Mutating a Minibinder Against TsaE

The target was the bacterial tRNA threonylcarbamoyladenosine biosynthesis protein TsaE.

Target sequence: MIVQGKQFALLLKDLEKTRAFGRHLGEMAMPGDVICLEGDLGAGKTTLTQAIALGLEVPDAQYVTSPSFAIFHEYPGRIPLYHMDFYRLHDASEIADLGLDEYFSLSGLTVIEWPIRAAGLLPSDRLLIEIVNPGDDSRVIHCTCTERWEDRMANLLRIHHGFILAEG

Starting minibinder sequence: QNFNERVYIDGDDDDDDDEENLKEAKPILRYLEREIERLRKKLEDDDDDDEETARQLRIVLKLLPAIEALVKELERRLQ

Folding the sequences together gives this model.
Amino acid sequence: MIVQGKQFALLLKDLEKTRAFGRHLGEMAMPGDVICLEGDLGAGKTTLTQAIALGLEVPDAQYVTSPSFAIFHEYPGRIPLYHMDFYRLHDASEIADLGLDEYFSLSGLTVIEWPIRAAGLLPSDRLLIEIVNPGDDSRVIHCTCTERWEDRMANLLRIHHGFILAEG
Amino acid sequence: QNFNERVYIDGDDDDDDDEENLKEAKPILRYLEREIERLRKKLEDDDDDDEETARQLRIVLKLLPAIEALVKELERRLQ
Repeated sequence: MIVQGKQFALLLKDLEKTRAFGRHLGEMAMPGDVICLEGDLGAGKTTLTQAIALGLEVPDAQYVTSPSFAIFHEYPGRIPLYHMDFYRLHDASEIADLGLDEYFSLSGLTVIEWPIRAAGLLPSDRLLIEIVNPGDDSRVIHCTCTERWEDRMANLLRIHHGFILAEG
Repeated sequence: QNFNERVYIDGDDDDDDDEENLKEAKPILRYLEREIERLRKKLEDDDDDDEETARQLRIVLKLLPAIEALVKELERRLQ
């Protein structure tokens, strides 16, 4: 029997709700946490990462940008933010060759855009956020979390003003 | 099947919030329906990035029943 993590769906009605959600994620992040962001170009992955950075107290968080060409940026904060973007990588071997998987266990928060390129290297205990932009300022989000994230996400859902569409 | 999923509405329970939430959710439901059709057609007509397109389709397919349930619950509350 395969046990899957707890699942939630949220409707974040506007940019302020998206920023609040991301800020709370950053505030609750603990060393060694990994957040994976899935979604099309323009879905809001970098906007959410900027909000997470704000919650981590990263200076000038509004200037956190996708590391696309550089693949990886590190930012100081309450704990370090390791922001990775695997869009341009061919497969997981390039990630391992660069030593980027070593950051997953360090004492910071790793945020990964385009985690599909790293399938097989990603830690099983991660928060997966899947984002859809329906063409306005709202976002529809599906979250899958494991035991490390379950209690923290339950607390976040009690205080967040978005919709909780599903819980598995 | 998504019978493990639950619909929760966060915020005030007064009638104004439910009407506003329904007005927001219905266009999103229609968008998800159109997006599913678009992504399925893209998988058939364009083999480029098929894996990425399939992944995005799976995301939208996960969200559709959740939004449908939200709309149905909001309509029930407003009856």

Every structure and outcome described here came from prediction, and no affinity was measured.

Round 1 introduced Glu5Tyr/Ile28Val into the binder, and the pair was predicted to strengthen binding. In a binder loop, Glu5 had rested against target Ala166, whereas tyrosine lay against target Ile164 and Leu165. In the first helix, the smaller Val28 kept target Pro134 and Val140 but lost Leu11. An aromatic ring plausibly suited the hydrophobic stretch near the target's C-terminus better than a carboxylate, although neither mutation was tested alone. This variant became the working design.

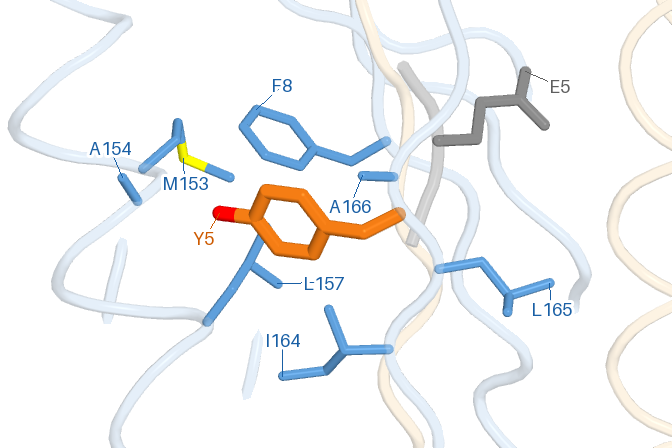
Glu5Tyr near target Ile164, Leu165 and Ala166, with the old binder overlaid on the new pose, the old side chain gray, the new one orange and target residues blue. These views use one predicted model apiece and draw its polar contacts as dashes; the text goes by what most predictions agree on, which may be fewer bonds.

Round 2 tried Tyr8Trp/Glu20Ser/Asn21Pro/Ala66Val, which underperformed the working design in silico. On the binder's strand, Tyr8 had grazed target residues 161 to 163, and tryptophan only brushed Ile164. Pro21 lost a faint contact with target Lys13, Val66 remained at the margin of the interface, and position 20 had no lasting partner in either form. Proline may have disturbed the first helix, since it lacks a backbone amide hydrogen, but its effect was not isolated. The set was dropped.

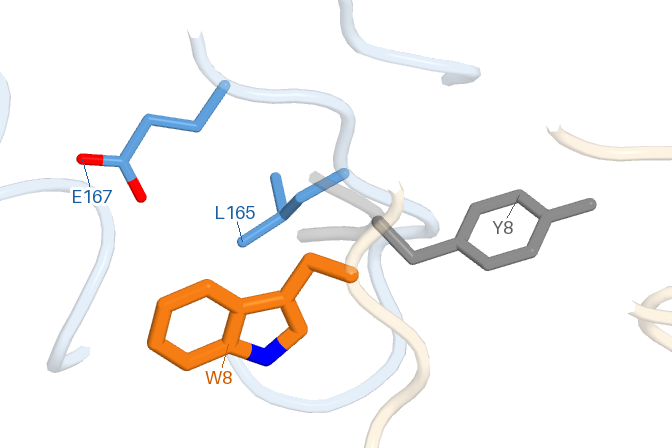
Tyr8Trp near target Leu165 and Glu167, with the old binder overlaid on the new pose.

In round 3, Phe3Tyr/Tyr5Met/Asp13Glu/Glu33Gln was predicted to be harmless but no improvement. Binder residues 3 and 5 left the target's C-terminal segment for the region around Gln7, and binder Arg6 and Tyr8 formed backbone hydrogen bonds with target Ala9. Glu13 leaned on target His161, while Gln33 stayed outside the interface. One set of contacts had apparently been traded for another of similar worth, and the working design was unchanged.

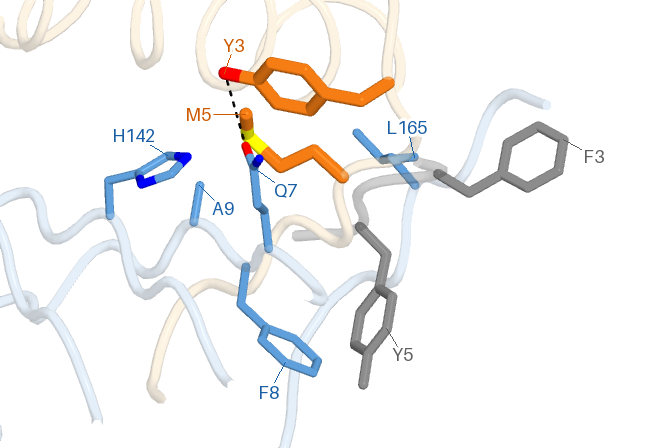
Tyr5Met and Phe3Tyr near target Gln7, Phe8 and Ala9, with the old binder overlaid on the new pose.

Round 4 made a single mutation in the binder's second helix, Leu70Ile, which was predicted to stabilize the complex. Leucine had contacted target Leu11 and Phe163, but isoleucine settled against Ile164, Leu165 and Ala166 as the binder shifted. Backbone hydrogen bonds now joined binder Arg6 to target Glu167 and binder Tyr8 to target Leu165, and Tyr5 reached target Gly168. Because the two side chains are isomers, shape was the likely cause: branching closer to the backbone may have let the binder and target strands pair. Ile70 was kept.

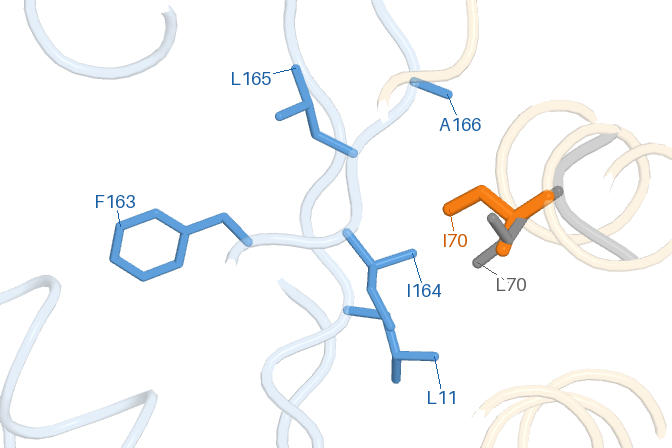
Leu70Ile among target Leu11, Phe163, Ile164, Leu165 and Ala166.

Ile59Val, in round 5, left predicted binding essentially unchanged. Both side chains reached from the second helix to target Glu130, suggesting that isoleucine's extra methyl group contributed little there. The working design retained Ile59.

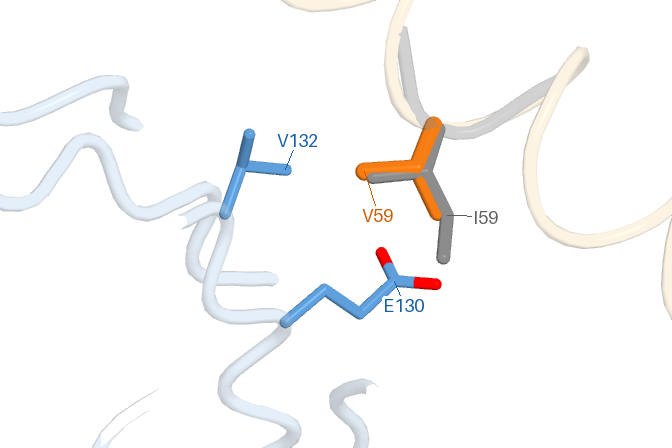
Ile59Val beside target Glu130 and Val132.

Round 6 combined Asn4Asp/Ile70Ala and was predicted to weaken binding. Alanine held on to target Leu165 but lost Ile164 and Ala166, while loop residue 4 gave up a glancing contact with target Glu167. The binder moved, gaining some contacts but separating its Tyr5 from target Gly168 and its Asn21 from target Ile164. Lost hydrophobic bulk at position 70 was the likelier explanation, though Asp4 could have contributed. Neither mutation was kept.

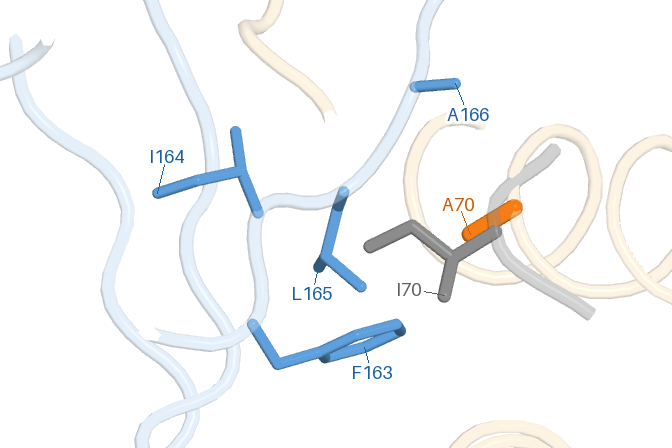
Ile70Ala beside target Phe163, Ile164, Leu165 and Ala166.

In round 7, Lys62Tyr was predicted to destabilize the complex severely. From the second helix, Lys62 had formed a salt bridge with target Glu130 and lain against His142. With tyrosine, the binder could not be placed reliably, so its new contacts were unknown. Replacing a flexible cation with a bulky neutral ring removed the charge pairing and may also have crowded the site. Lysine stayed.

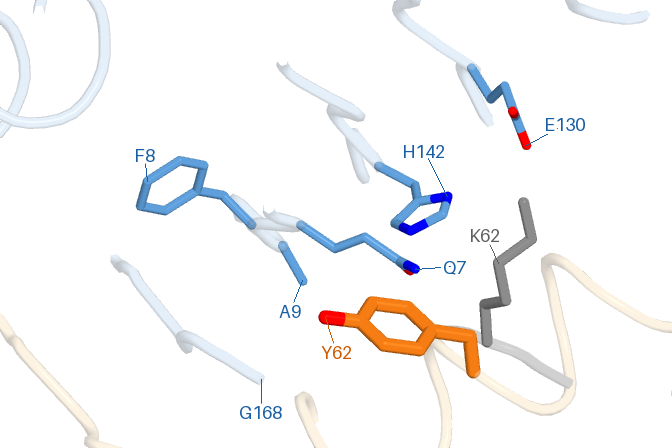
Lys62Tyr with target Ala9, Glu130 and His142.

Round 8 brought in Val7Ile/Ile9Val/Arg55Ser/Gln56Arg, a combination predicted to diminish binding. In the second helix, Ser55 lost the salt bridge that arginine had made with target Glu38, although Arg56 formed a new one with target Asp40. On the strand, Ile7 sat more firmly against target Ala166, but loop residue Val9 let go of target Ile164, and binder Asn21 lost its hydrogen bond to target Lys13. The new contacts evidently did not repay the combined losses, and the variant was set aside.

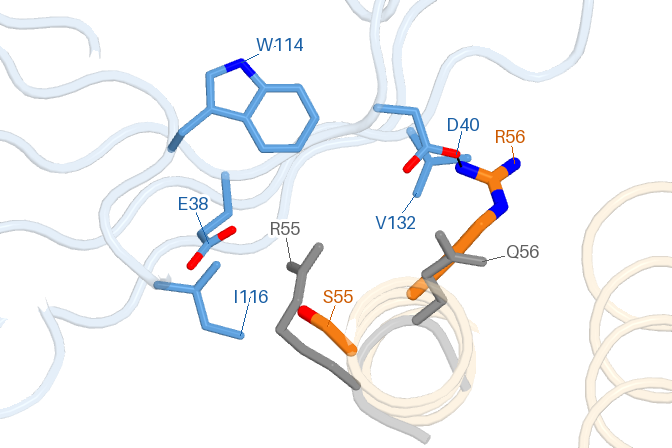
Arg55Ser and Gln56Arg near target Glu38, Asp40, Trp114 and Ile116.

Round 9 tested Ala66Leu, which was predicted to be very harmful. Ala66, in the second helix, had only skimmed target Ala9 and Ala166, and the leucine variant yielded no trustworthy arrangement of the complex. Light contact need not mean spare room: the site probably could not accept a larger side chain, a reading also compatible with the Val66 variant of round 2. Alanine was retained.

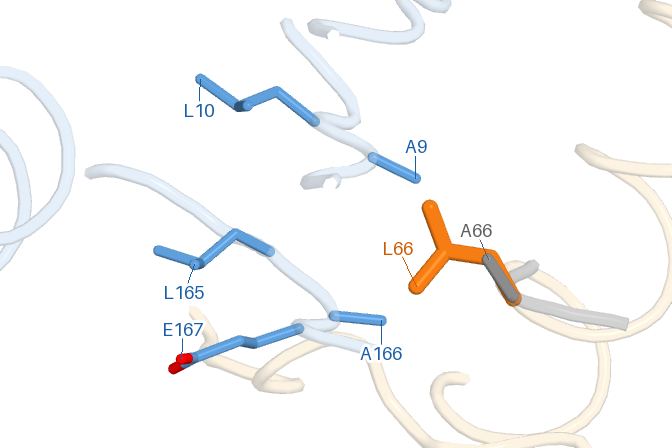
Ala66Leu near target Ala9, Leu165 and Ala166, with the variant overlaid on the earlier pose.

In round 10, Tyr8Ile/Ile59His/Lys62Ile/Ile70Phe underperformed by a wide margin in silico. The mutations replaced binder Tyr8, which had engaged target Leu165 and Glu167, the two helix residues that met target Glu130, and the isoleucine facing target residues 164 to 166. No dependable placement emerged to show what took over. Loss of the Lys62 salt bridge might have sufficed, given round 7, but the effects could not be separated. All were discarded.

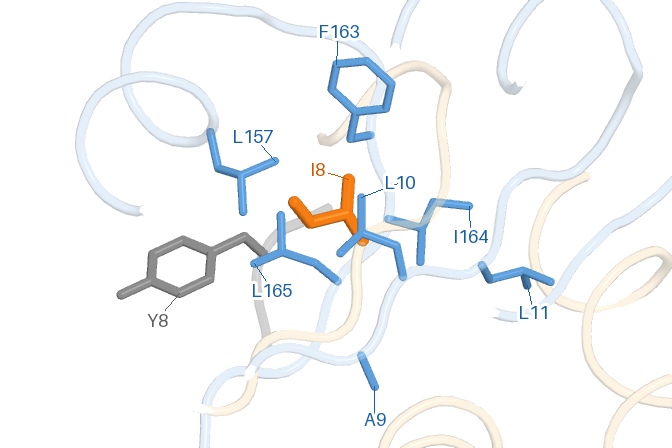
Tyr8Ile near target Phe163, Ile164 and Leu165, with the variant overlaid on the earlier pose.

Ile70Arg, the mutation of round 11, was predicted to weaken binding greatly. Where isoleucine had nestled against target Ile164, Leu165 and Ala166, arginine merely grazed Ile164. The binder repositioned, its N-terminal residues moving toward target Lys6, Gln7 and Ala9, and the backbone hydrogen bond between binder Arg6 and target Glu167 broke. A long, charged side chain seemed poorly suited to this nonpolar patch, and Ile70 remained.

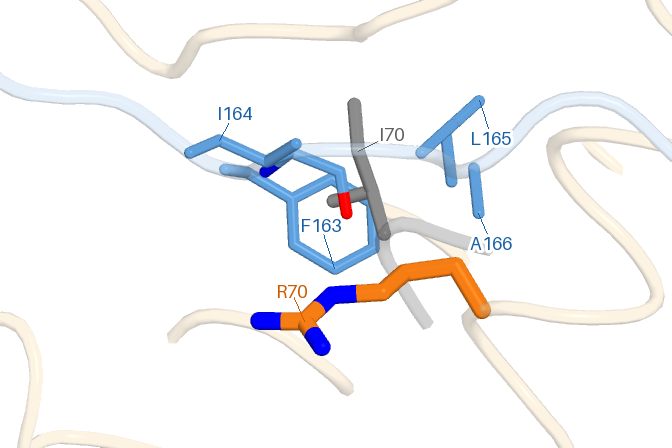
Ile70Arg beside target Phe163, Ile164, Leu165 and Ala166.

Round 12 placed Glu24Ile in the first helix and was predicted to boost binding. Glutamate had lain against target Lys13, but also close to the negative charge of target Asp136. Isoleucine preserved the Lys13 contact without carrying a charge, so relief of repulsion was a reasonable explanation. The mutation joined the working design.

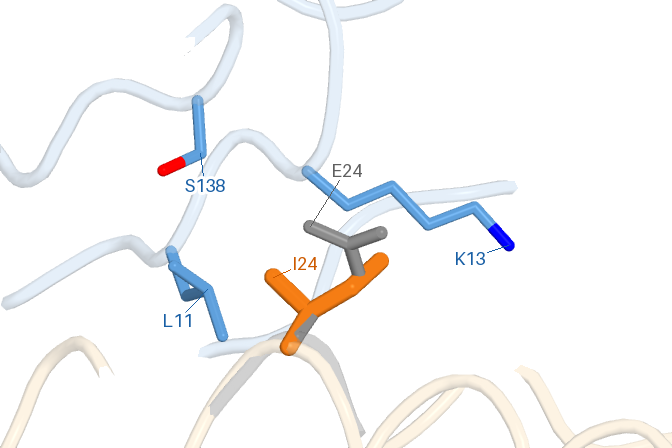
Glu24Ile near target Leu11, Lys13 and Ser138.

Round 13 introduced Asp10Tyr/Glu51Met/Lys62Asn/Leu63Tyr, and binding was predicted to diminish sharply. Loop residue 10 left target His161 and Gly162 for a site including Leu12, Phe21 and His24, and the binder's strand switched its pairing from target Glu167 to Ala9. Tyr63 added hydrogen bonds to the target backbone, but Asn62 lost both target Glu130 and His142, and residue 51 made no steady contact before or after. The missing salt bridge and altered pose were plausible causes, showing that many new contacts can accompany a poorer prediction. None of these mutations was adopted.

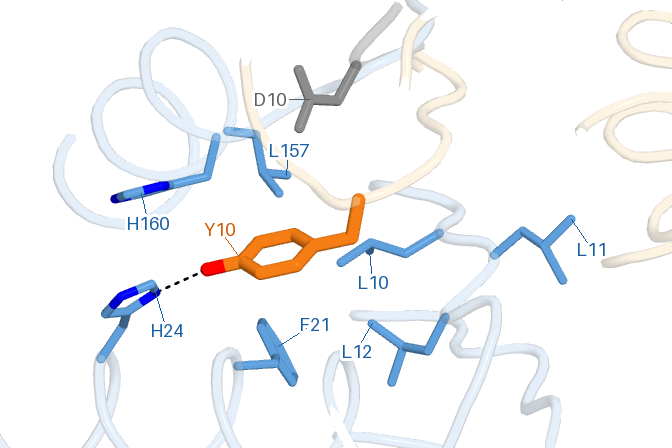
Asp10Tyr near target Leu12, Phe21 and His24, with the old binder overlaid on the new pose.

In round 14, the reversion Ile70Leu was predicted to destabilize the complex. Leucine touched target Leu11 and Ile164 but no longer Leu165 or Ala166, and the backbone hydrogen bonds from binder Arg6 and Tyr8 disappeared. This mirrored round 4 and supported the inference that isoleucine's shape favored strand pairing. The working design kept Ile70.

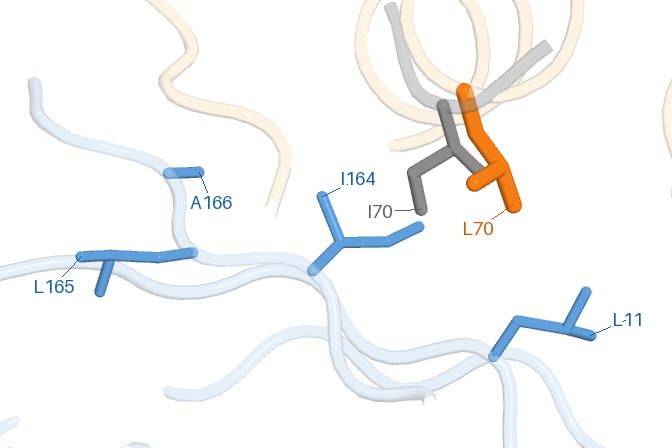
Ile70Leu among target Leu11, Ile164, Leu165 and Ala166.

Round 15 tried Asp10Pro/Asp15Glu/Tyr31Phe/Gln56Tyr, which outperformed the working design in silico. Binder Asp10 had touched target His161 and hydrogen-bonded to the Gly162 backbone, whereas proline lay along Gly162, Phe163 and Ile164. Tyr56 exchanged a hydrogen bond with target Asp40 for contact with Val132. In the first helix, Phe31 kept target Pro134 and traded Val132 for Asn133, while residue 15 remained without a partner. Better nonpolar contact and a stiffer loop may have helped, but no single mutation could be credited. All four were kept.

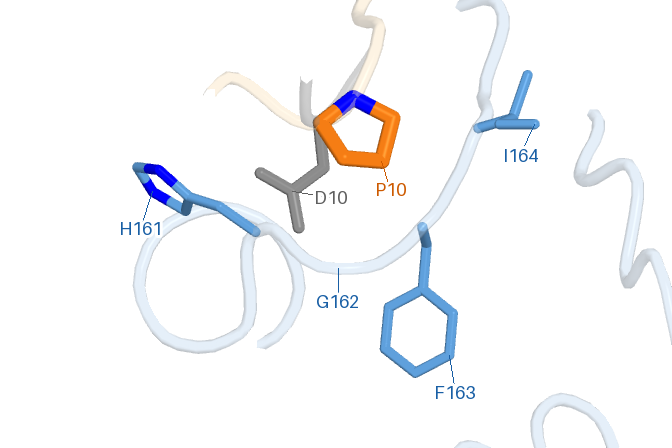
Asp10Pro beside target His161, Gly162, Phe163 and Ile164.

The best design overall thus carried Glu5Tyr/Asp10Pro/Asp15Glu/Glu24Ile/Ile28Val/Tyr31Phe/Gln56Tyr/Leu70Ile. It far outperformed the starting design in silico, and its interface was predicted with confidence.

Final sequence: QNFNYRVYIPGDDDEDDDEENLKIAKPVLRFLEREIERLRKKLEDDDDDDEETARYLRIVLKLLPAIEAIVKELERRLQ

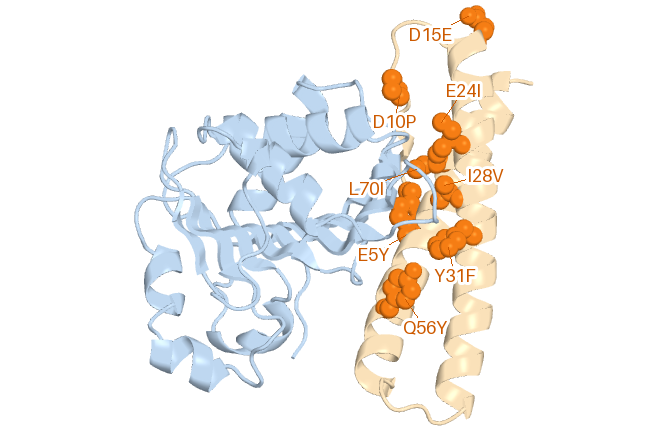
The whole final complex, with the target pale blue, the binder pale orange and side chains that differ from the start shown as orange spheres.

Taken together, the predictions favored a binder that paired with the target's C-terminal strand, through backbone hydrogen bonds from binder Arg6 and Tyr8 to target Glu167 and Leu165. The clearest side-chain preferences in the binder were isoleucine at 70 against target residues 164 to 166, lysine at 62 opposite target Glu130, a small residue at 66, and nonpolar isoleucine over glutamate at 24. Position 59 accepted either isoleucine or valine.

Support for binder Tyr5, Pro10, Val28, Phe31 and Tyr56 as packing residues, and for Arg55 as the partner of target Glu38, came only from combined mutations. Binder Leu63 and Ile67 supplied hydrophobic contact around target Val140, but neither was tested alone. The predictions disfavored giving up the lysine at 62, adding bulk at 66, leaving an acid at 24 near target Asp136, and replacing Ile70 with a charged residue, its isomer leucine or, less certainly, a much smaller side chain.